Biochemist: The target is a DUF3237 domain-containing protein from the leotiomyceta fungi, and the design is a 94-residue minibinder.

Target: MAQHAPAPPTMTLIYSMEAKLGERFSLGSVPSGEERIVIPIVGGTFKGPRLSGKVLNLGADWRLTDAQGAIRPDARYNIQTDDGSFIYVMTEGLPPGPDGRTMLRGKFETSTNGTAAWLNDVAAVGVLTRNGTESVLIDMWQATPGL

Starting binder: GDDDADAIDALLRRFLPPEQVEQILEIARRVSSGNVAVLSEDELERRLEDLFLSFNYEAERRGASEEKIARLKAAEEKVAEIIIRLYREQRRRQ

A model of the two together, with the target as the first chain:
Amino acid sequence: MAQHAPAPPTMTLIYSMEAKLGERFSLGSVPSGEERIVIPIVGGTFKGPRLSGKVLNLGADWRLTDAQGAIRPDARYNIQTDDGSFIYVMTEGLPPGPDGRTMLRGKFETSTNGTAAWLNDVAAVGVLTRNGTESVLIDMWQATPGL
Amino acid sequence: GDDDADAIDALLRRFLPPEQVEQILEIARRVSSGNVAVLSEDELERRLEDLFLSFNYEAERRGASEEKIARLKAAEEKVAEIIIRLYREQRRRQ
């Protein structure tokens, strides 16, 4: 009869975000031989099924570029919901795929006493698309075990 | 059975893209066959509610009117009732 087949994770949207970028600067080659580039994250907005709000002007992408030109974003920044909850966002990115989109591993940290506390226990995956030179668009998805 | 799958499809197909309808149909098939990992009916309900909330938001982004979203939500409530009934029936067979 039928064998057990793994169920794919259920993916639900957390939010879609436009993150505004500031003027980048380079540290040059660092001890690993890669280039560290710092891109300030200076504002923006996000909206989703359960929360919406703004991107705070405190954070950056500390990305690495290797000798072959492969780019790996590494961002830490803060957002605030419309009801006032502060959320610390951490992402690690992969080099862009053939279509120019970047996959992000995502993690959240926020007060256990607030309305966004559920984010502390989310396994998150993001999809980042460039939006010109001044912003990026990020769709952040929650993965839960398949039903 | 097949009648339940047809009912779910009929309720949802005018509101949701085919891949979202198929996602719900697959859940229904797994529930009916006992191939779900959820520990309780309450957990299944919460998981369905979260998924439908995401679908509703995505429909809104596609330009669905407030009236269409209300009708989608009503259809989703009926679909949830079907899936919960299937879950209860499967548990009784075990």
């Amino acid at each position: 009869m039928a064998q057990h087949a793994p169920a794919p994770p259920t993916m639900t949207l957390i939010y879609s975000m436009e993150a505004k970028l500031g003027e980048r600067f380079s540290l040059g080659s660092v001890p690993s031989g890669e280039e560290r580039i710092v891109i300030p994250i200076v504002g923006g907005t996000f909206k989703g099924p359960r929360l919406s709000g703004k991107v705070l002007n405190l954070g950056a992408d500390w990305r690495l570029t290797d000798a072959q030109g492969a780019i790996r974003p590494d961002a830490r920044y803060n957002i605030q919901t419309d009801d006032g909850s502060f959320i610390y966002v951490m992402t690690e990115g992969l080099p862009p795929g053939p279509d120019g989109r970047t996959m992000l591993r995502g993690k959240f940290e926020t007060s256990t006493n607030g309305t966004a506390a559920w984010l502390n226990d989310v396994a998150a995956v993001g999809v980042l698309t460039r939006n010109g030179t001044e912003s990026v668009l990020i769709d952040m998805w929650q993965a839960t075990p398949g039903l | 059975g097949d009648d339940d799958a047809d009912a779910i499809d009929a309720l949802l197909r005018r509101f949701l893209p085919p891949e979202q309808v198929e996602q719900i149909l697959e859940i229904a098939r797994r529930v009916s066959s006992g191939n779900v990992a959820v520990l309780s009916e309450d957990e299944l309900e919460r998981r369905l509610e979260d998924l439908f909330l995401s679908f509703n938001y995505e429909a809104e982004r596609r330009g669905a009117s407030e009236e269409k979203i209300a009708r989608l939500k009503a259809a989703e409530e009926k679909v949830a009732e079907i899936i919960i009934r299937l879950y209860r029936e499967q548990r009784r067979r075990q």

Where is the site?

Structural biologist: It spans target strand residues 10 to 13, Ser16, Lys47, Trp141 and Thr144, and loops including residues 48 to 50 and the C-terminal tail. Every structure and binding effect here is computed, not measured. Each step mutates the best design so far, the template.

Biochemist: Is Tyr57Phe a downgrade from the start?

Structural biologist: No, a predicted upgrade, and it becomes the template. The start has no reliable docked position, whereas Phe57, in binder helix 3, rests against target Leu13, Lys47, Gly48 and Pro49. This largely nonpolar patch may suit a ring with no hydroxyl to bury.

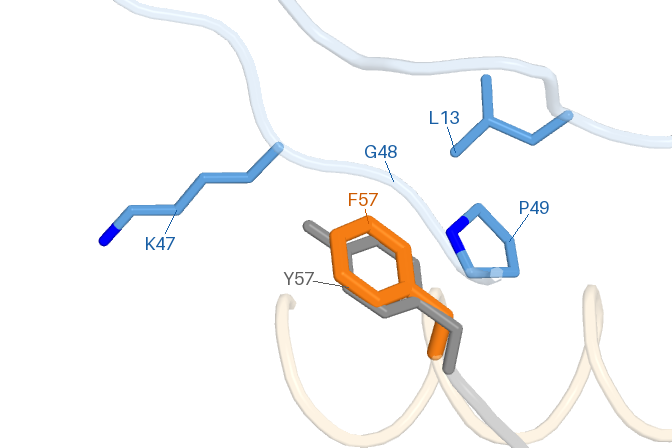
Tyr57Phe beside target Leu13, Lys47, Gly48 and Pro49, with the old side chain gray, the new orange and target residues blue. Throughout, dashed lines are the polar contacts of just the one model drawn; the discussion ignores those that don't recur across predictions.

Biochemist: How does Arg30Lys compare with the template?

Structural biologist: Its predicted affinity matches closely, and the template stays. In helix 2, Arg30 touches target Ala7 and hydrogen-bonds to the Ala5 backbone; lysine bonds to the target's Leu147 backbone instead. Binder Glu58 also leaves target Trp141. Either long, positive side chain seems able to find a backbone partner.

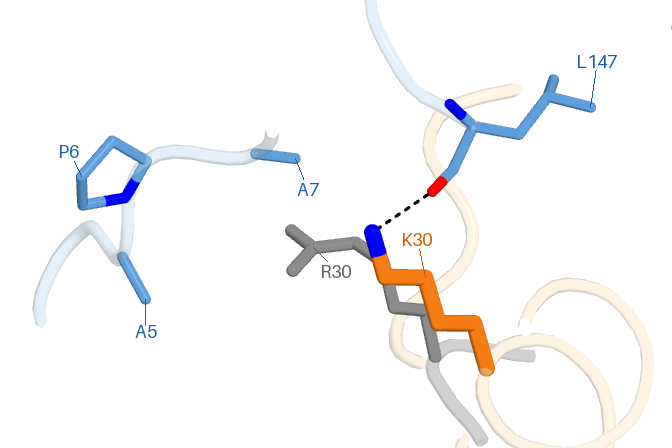
Arg30Lys with target Ala5, Pro6, Ala7 and Leu147.

Biochemist: How does Leu44Phe/Asp50Pro rank?

Structural biologist: Below the template in predicted binding, with no dependable pose. Both sit in helix 3, where Leu44 contacts target Leu147 and Asp50 grazes target Thr12. Proline could disrupt the helix, or phenylalanine could crowd the target's tail.

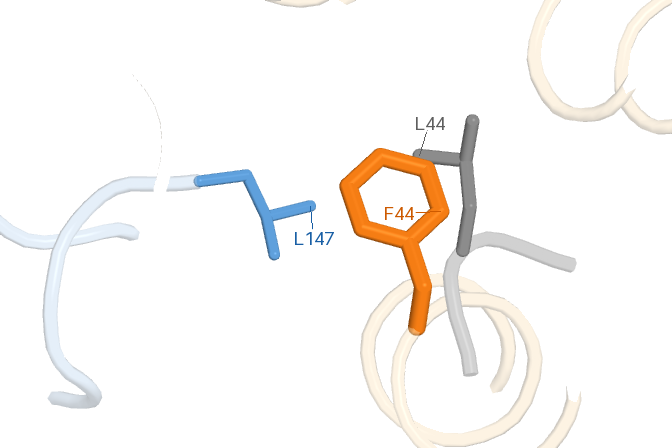
Leu44Phe with target Leu147.

Biochemist: Is Phe57Pro an improvement or a regression?

Structural biologist: A large predicted regression, and the docking becomes uncertain. Proline removes the ring lying on target Leu13, Lys47, Gly48 and Pro49, and probably distorts helix 3 too.

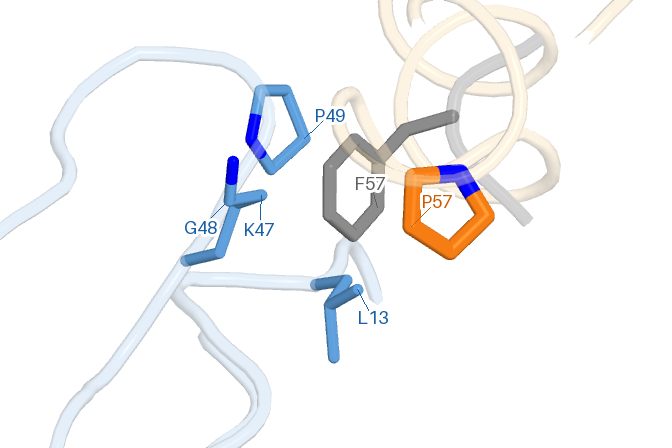
Phe57Pro with target Leu13, Lys47, Gly48 and Pro49.

Biochemist: Is Leu53Glu/Ala80Val a downgrade?

Structural biologist: No, essentially a lateral move in the predictions, so neither mutation is kept. Glu53, in helix 3, touches target Pro49 as leucine does. Position 80, in helix 4, has no lasting target contact either way. The pair could conceal opposing effects.

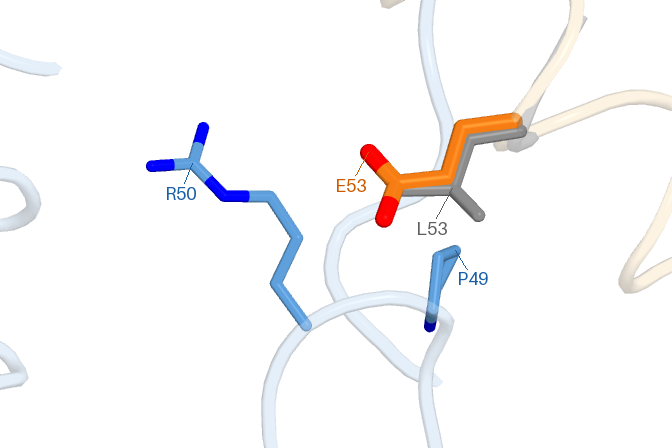
Leu53Glu with target Pro49 and Arg50.

Biochemist: How does Leu53Phe/Arg61Ala compare?

Structural biologist: It is predicted to fall far short, with no trustworthy pose. In the template's helix 3, Leu53 meets target Pro49 and Arg61 hydrogen-bonds to target Ser16. Alanine cannot make that bond and phenylalanine may be too bulky, but their effects are inseparable here.

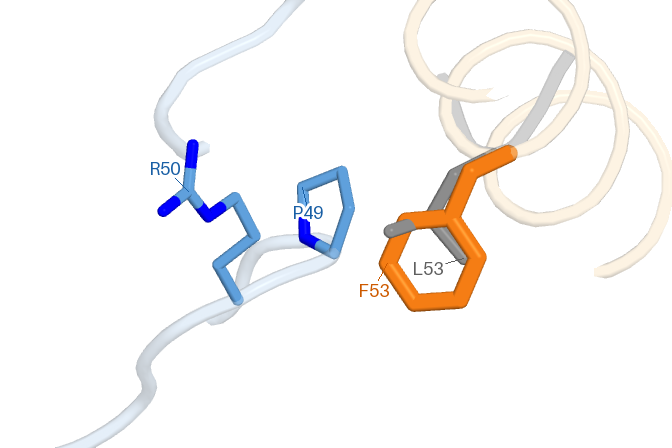
Leu53Phe with target Pro49 and Arg50.

Biochemist: Where does Leu51Thr rank?

Structural biologist: Below the template, by prediction, and without a clear binding position. Leu51 reaches from helix 3 to target Thr10 and Thr12. Threonine is shorter, more polar and less suited to helices, so it probably covers that strand poorly.

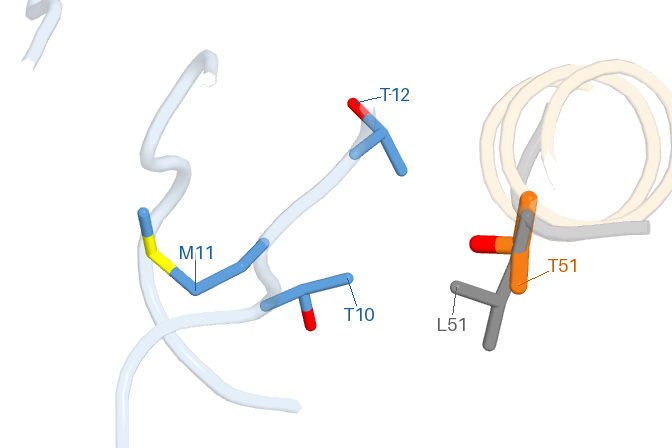
Leu51Thr with target Thr10, Met11 and Thr12.

Biochemist: Is Val36Leu/Glu66Pro an improvement or a regression?

Structural biologist: A predicted improvement, and both enter the template. Loop residue 36 contacts target Leu147 before and after, while position 66, in helix 4, makes no consistent target contact. Binder Arg30 shifts its packing from target Ala7 to Leu147, and binder Arg47 loses a hydrogen bond to target Thr10. Leucine may enclose the tail better, or proline may stiffen the start of its helix; neither can be credited alone.

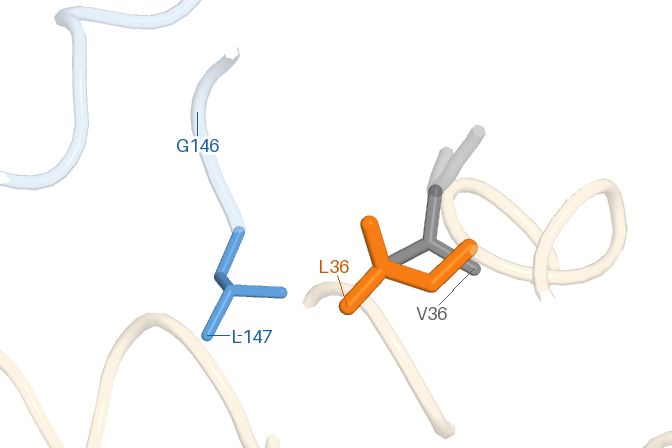
Val36Leu with target Gly146 and Leu147.

Biochemist: Is Arg30Met/Arg61Tyr a downgrade?

Structural biologist: Yes, a large predicted one, leaving no convincing pose. In the template, Arg30 lies against target Leu147 and bonds to its backbone, while Arg61 bonds to target Ser16 and forms a salt bridge with target Asp139. Both replacements remove positive charge, and either loss could matter.

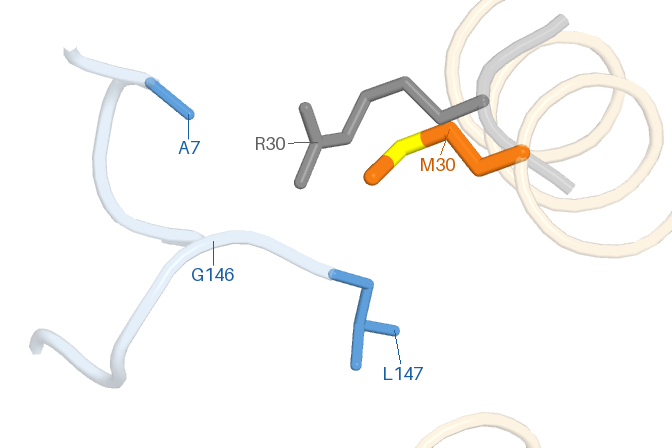
Arg30Met with target Ala7, Gly146 and Leu147.

Biochemist: How does Ser54Tyr/Arg61Trp compare?

Structural biologist: It falls short in predicted affinity. Ser54, in helix 3, sits against target Thr12 and hydrogen-bonds to the Leu13 backbone. Tyrosine spreads over target Thr12, Leu13, Pro49 and Trp141 but loses that bond. Trp61 trades the links to target Ser16 and Asp139 for packing on target Lys47, and binder Glu58 leaves target Trp141. Added bulk apparently fails to repay the lost polar interactions.

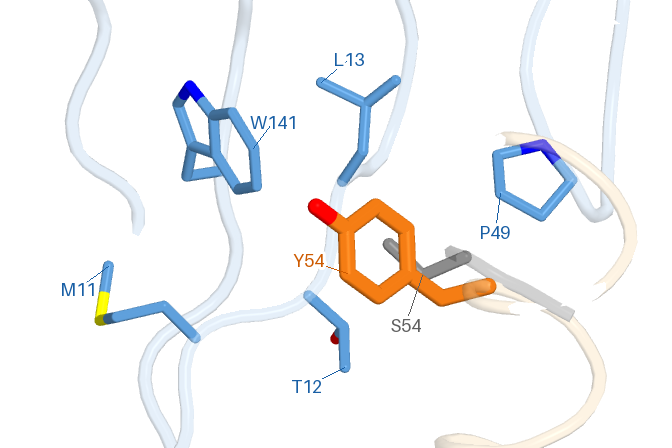
Ser54Tyr with target Met11, Thr12, Leu13, Pro49 and Trp141.

Biochemist: How should Gln23Glu be ranked?

Structural biologist: Below the template in modelled binding. Gln23, in helix 2, brushes target Thr10 and Met11; glutamate brushes only Thr10, to which binder Arg47 regains its hydrogen bond. These small shifts explain little, though a negative charge may be unwelcome here.

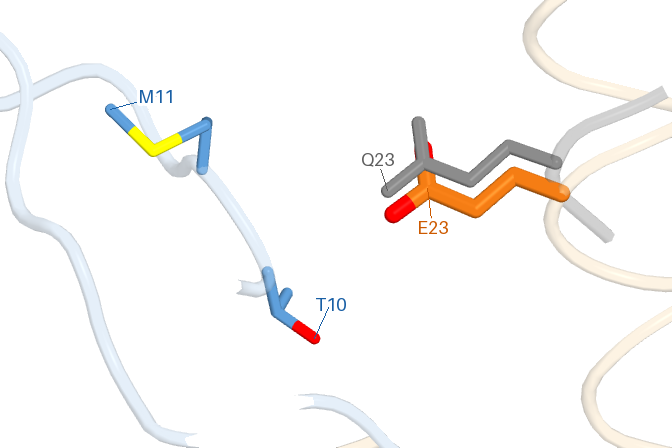
Gln23Glu with target Thr10 and Met11.

Biochemist: Is Val31Ala an improvement or a regression?

Structural biologist: A predicted improvement, and it joins the template. Neither residue at this helix 2 position holds a contact with the target, so contacts do not explain it. Alanine favors helices more than valine does, which might steady neighboring Arg30.

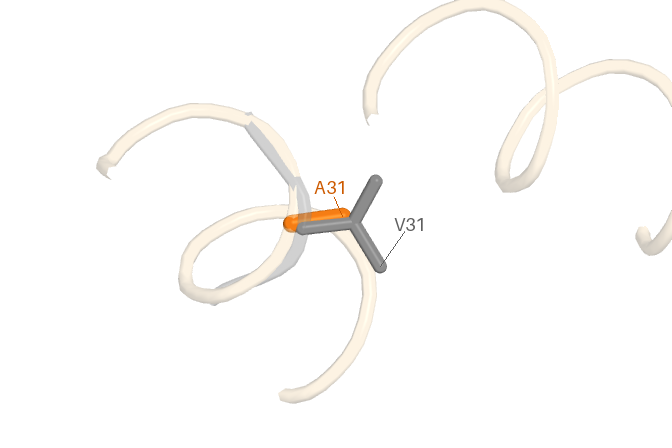
Val31Ala, with no target residue close enough to draw.

Biochemist: Is Tyr87Trp a downgrade?

Structural biologist: No, it is predicted to be about level, and the template stands. Neither ring at this helix 4 position keeps in touch with the target, which may be why the swap matters little.

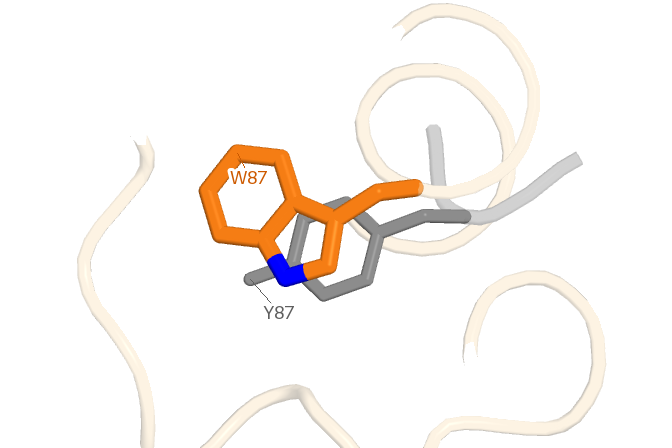
Tyr87Trp, with no target residue near enough to show.

Biochemist: How does Leu53Glu/Glu58Gln compare?

Structural biologist: It falls short of the template in the predictions. Leu53 now packs against target Pro49 and Arg50, which glutamate only skims. Position 58, also in helix 3, stays on target Trp141, and binder Leu51 picks up target Thr10. Looser packing at 53 is a possible cause, but the pair cannot establish that.

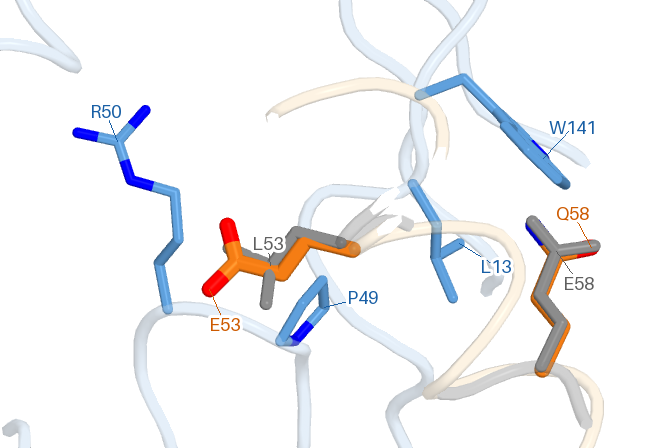
Leu53Glu/Glu58Gln with target Leu13, Pro49, Arg50 and Trp141.

Biochemist: Where does Leu53Glu alone rank?

Structural biologist: Far below the template in predicted binding. Glutamate keeps target Pro49 but loses target Arg50, despite their opposite charges. Leucine's nonpolar surface seems to suit this loop in the present template. The earlier neutral result came with Ala80Val, in a template where Leu53 did not pack on target Arg50, so the cost may depend on context.

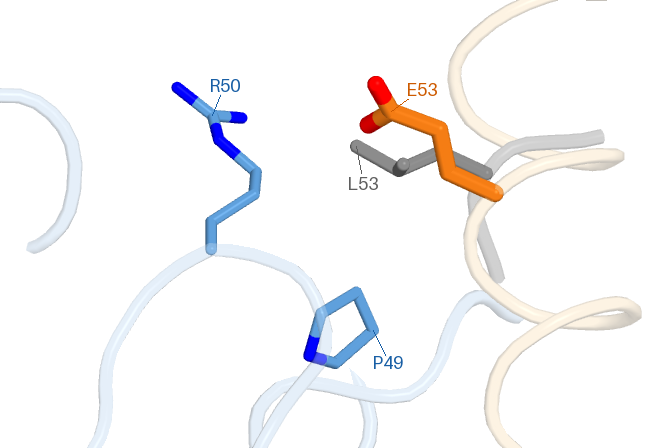
Leu53Glu with target Pro49 and Arg50.

Biochemist: Is Glu58Gln alone an improvement or a regression?

Structural biologist: A predicted improvement, and it is kept. Glutamine rests on target Trp141 as glutamate does, while binder Arg61 loses its bond to target Ser16. The contacts show no obvious gain, but a neutral amide may be easier to bury against tryptophan. This also points to Leu53Glu as the liability when the two are paired.

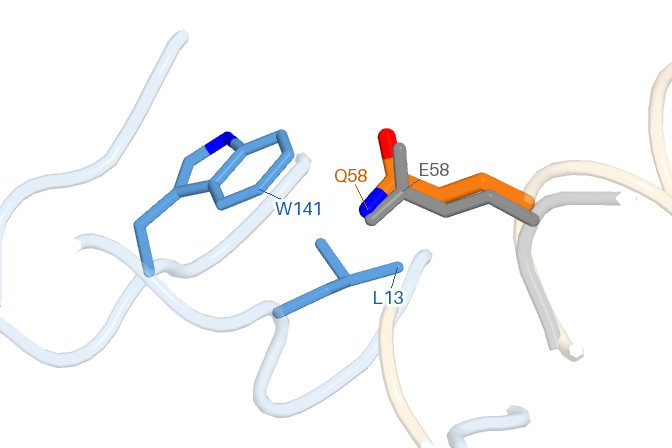
Glu58Gln with target Leu13 and Trp141.

Biochemist: Which design is best overall?

Structural biologist: That one, carrying Val31Ala/Val36Leu/Tyr57Phe/Glu58Gln/Glu66Pro. It is predicted to bind far better than the start, with a confidently modelled interface.

Final binder: GDDDADAIDALLRRFLPPEQVEQILEIARRASSGNLAVLSEDELERRLEDLFLSFNFQAERRGASPEKIARLKAAEEKVAEIIIRLYREQRRRQ

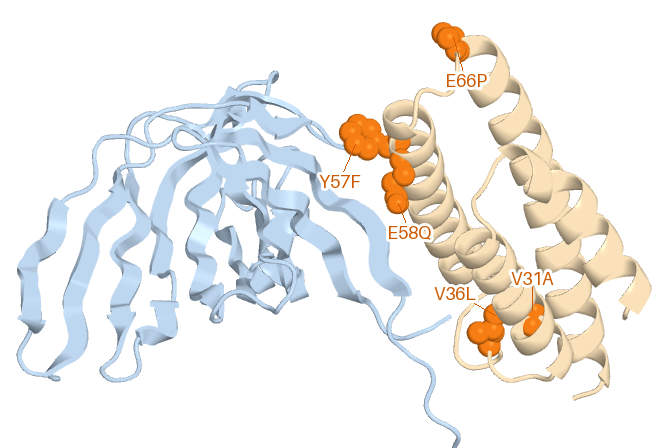
The final complex, with the target pale blue, the binder pale orange and side chains that differ from the start as orange spheres.

Biochemist: What does this target want from a binder?

Structural biologist: The predictions favor a helix presenting phenylalanine at 57 to the patch around target Leu13 and Pro49, neutral glutamine at 58 to target Trp141, and leucines at 51 and 53. Small Ser54 bonds to the target's Leu13 backbone, and binder Asp50 pairs with target Arg50. At the tail, binder Ile27, Arg30, Leu36 and Arg47 surround target Leu147, with the arginines supplying hydrogen bonds; lysine at 30 looks tolerable. Away from the interface, alanine is favored at 31.

They disfavor tyrosine or proline at 57, threonine at 51, and glutamate at 23 or, depending on context, 53. Proline at 50, bulky rings at 44, 53 or 54, methionine at 30 and replacing Arg61 also warrant caution, though that evidence comes only from paired mutations.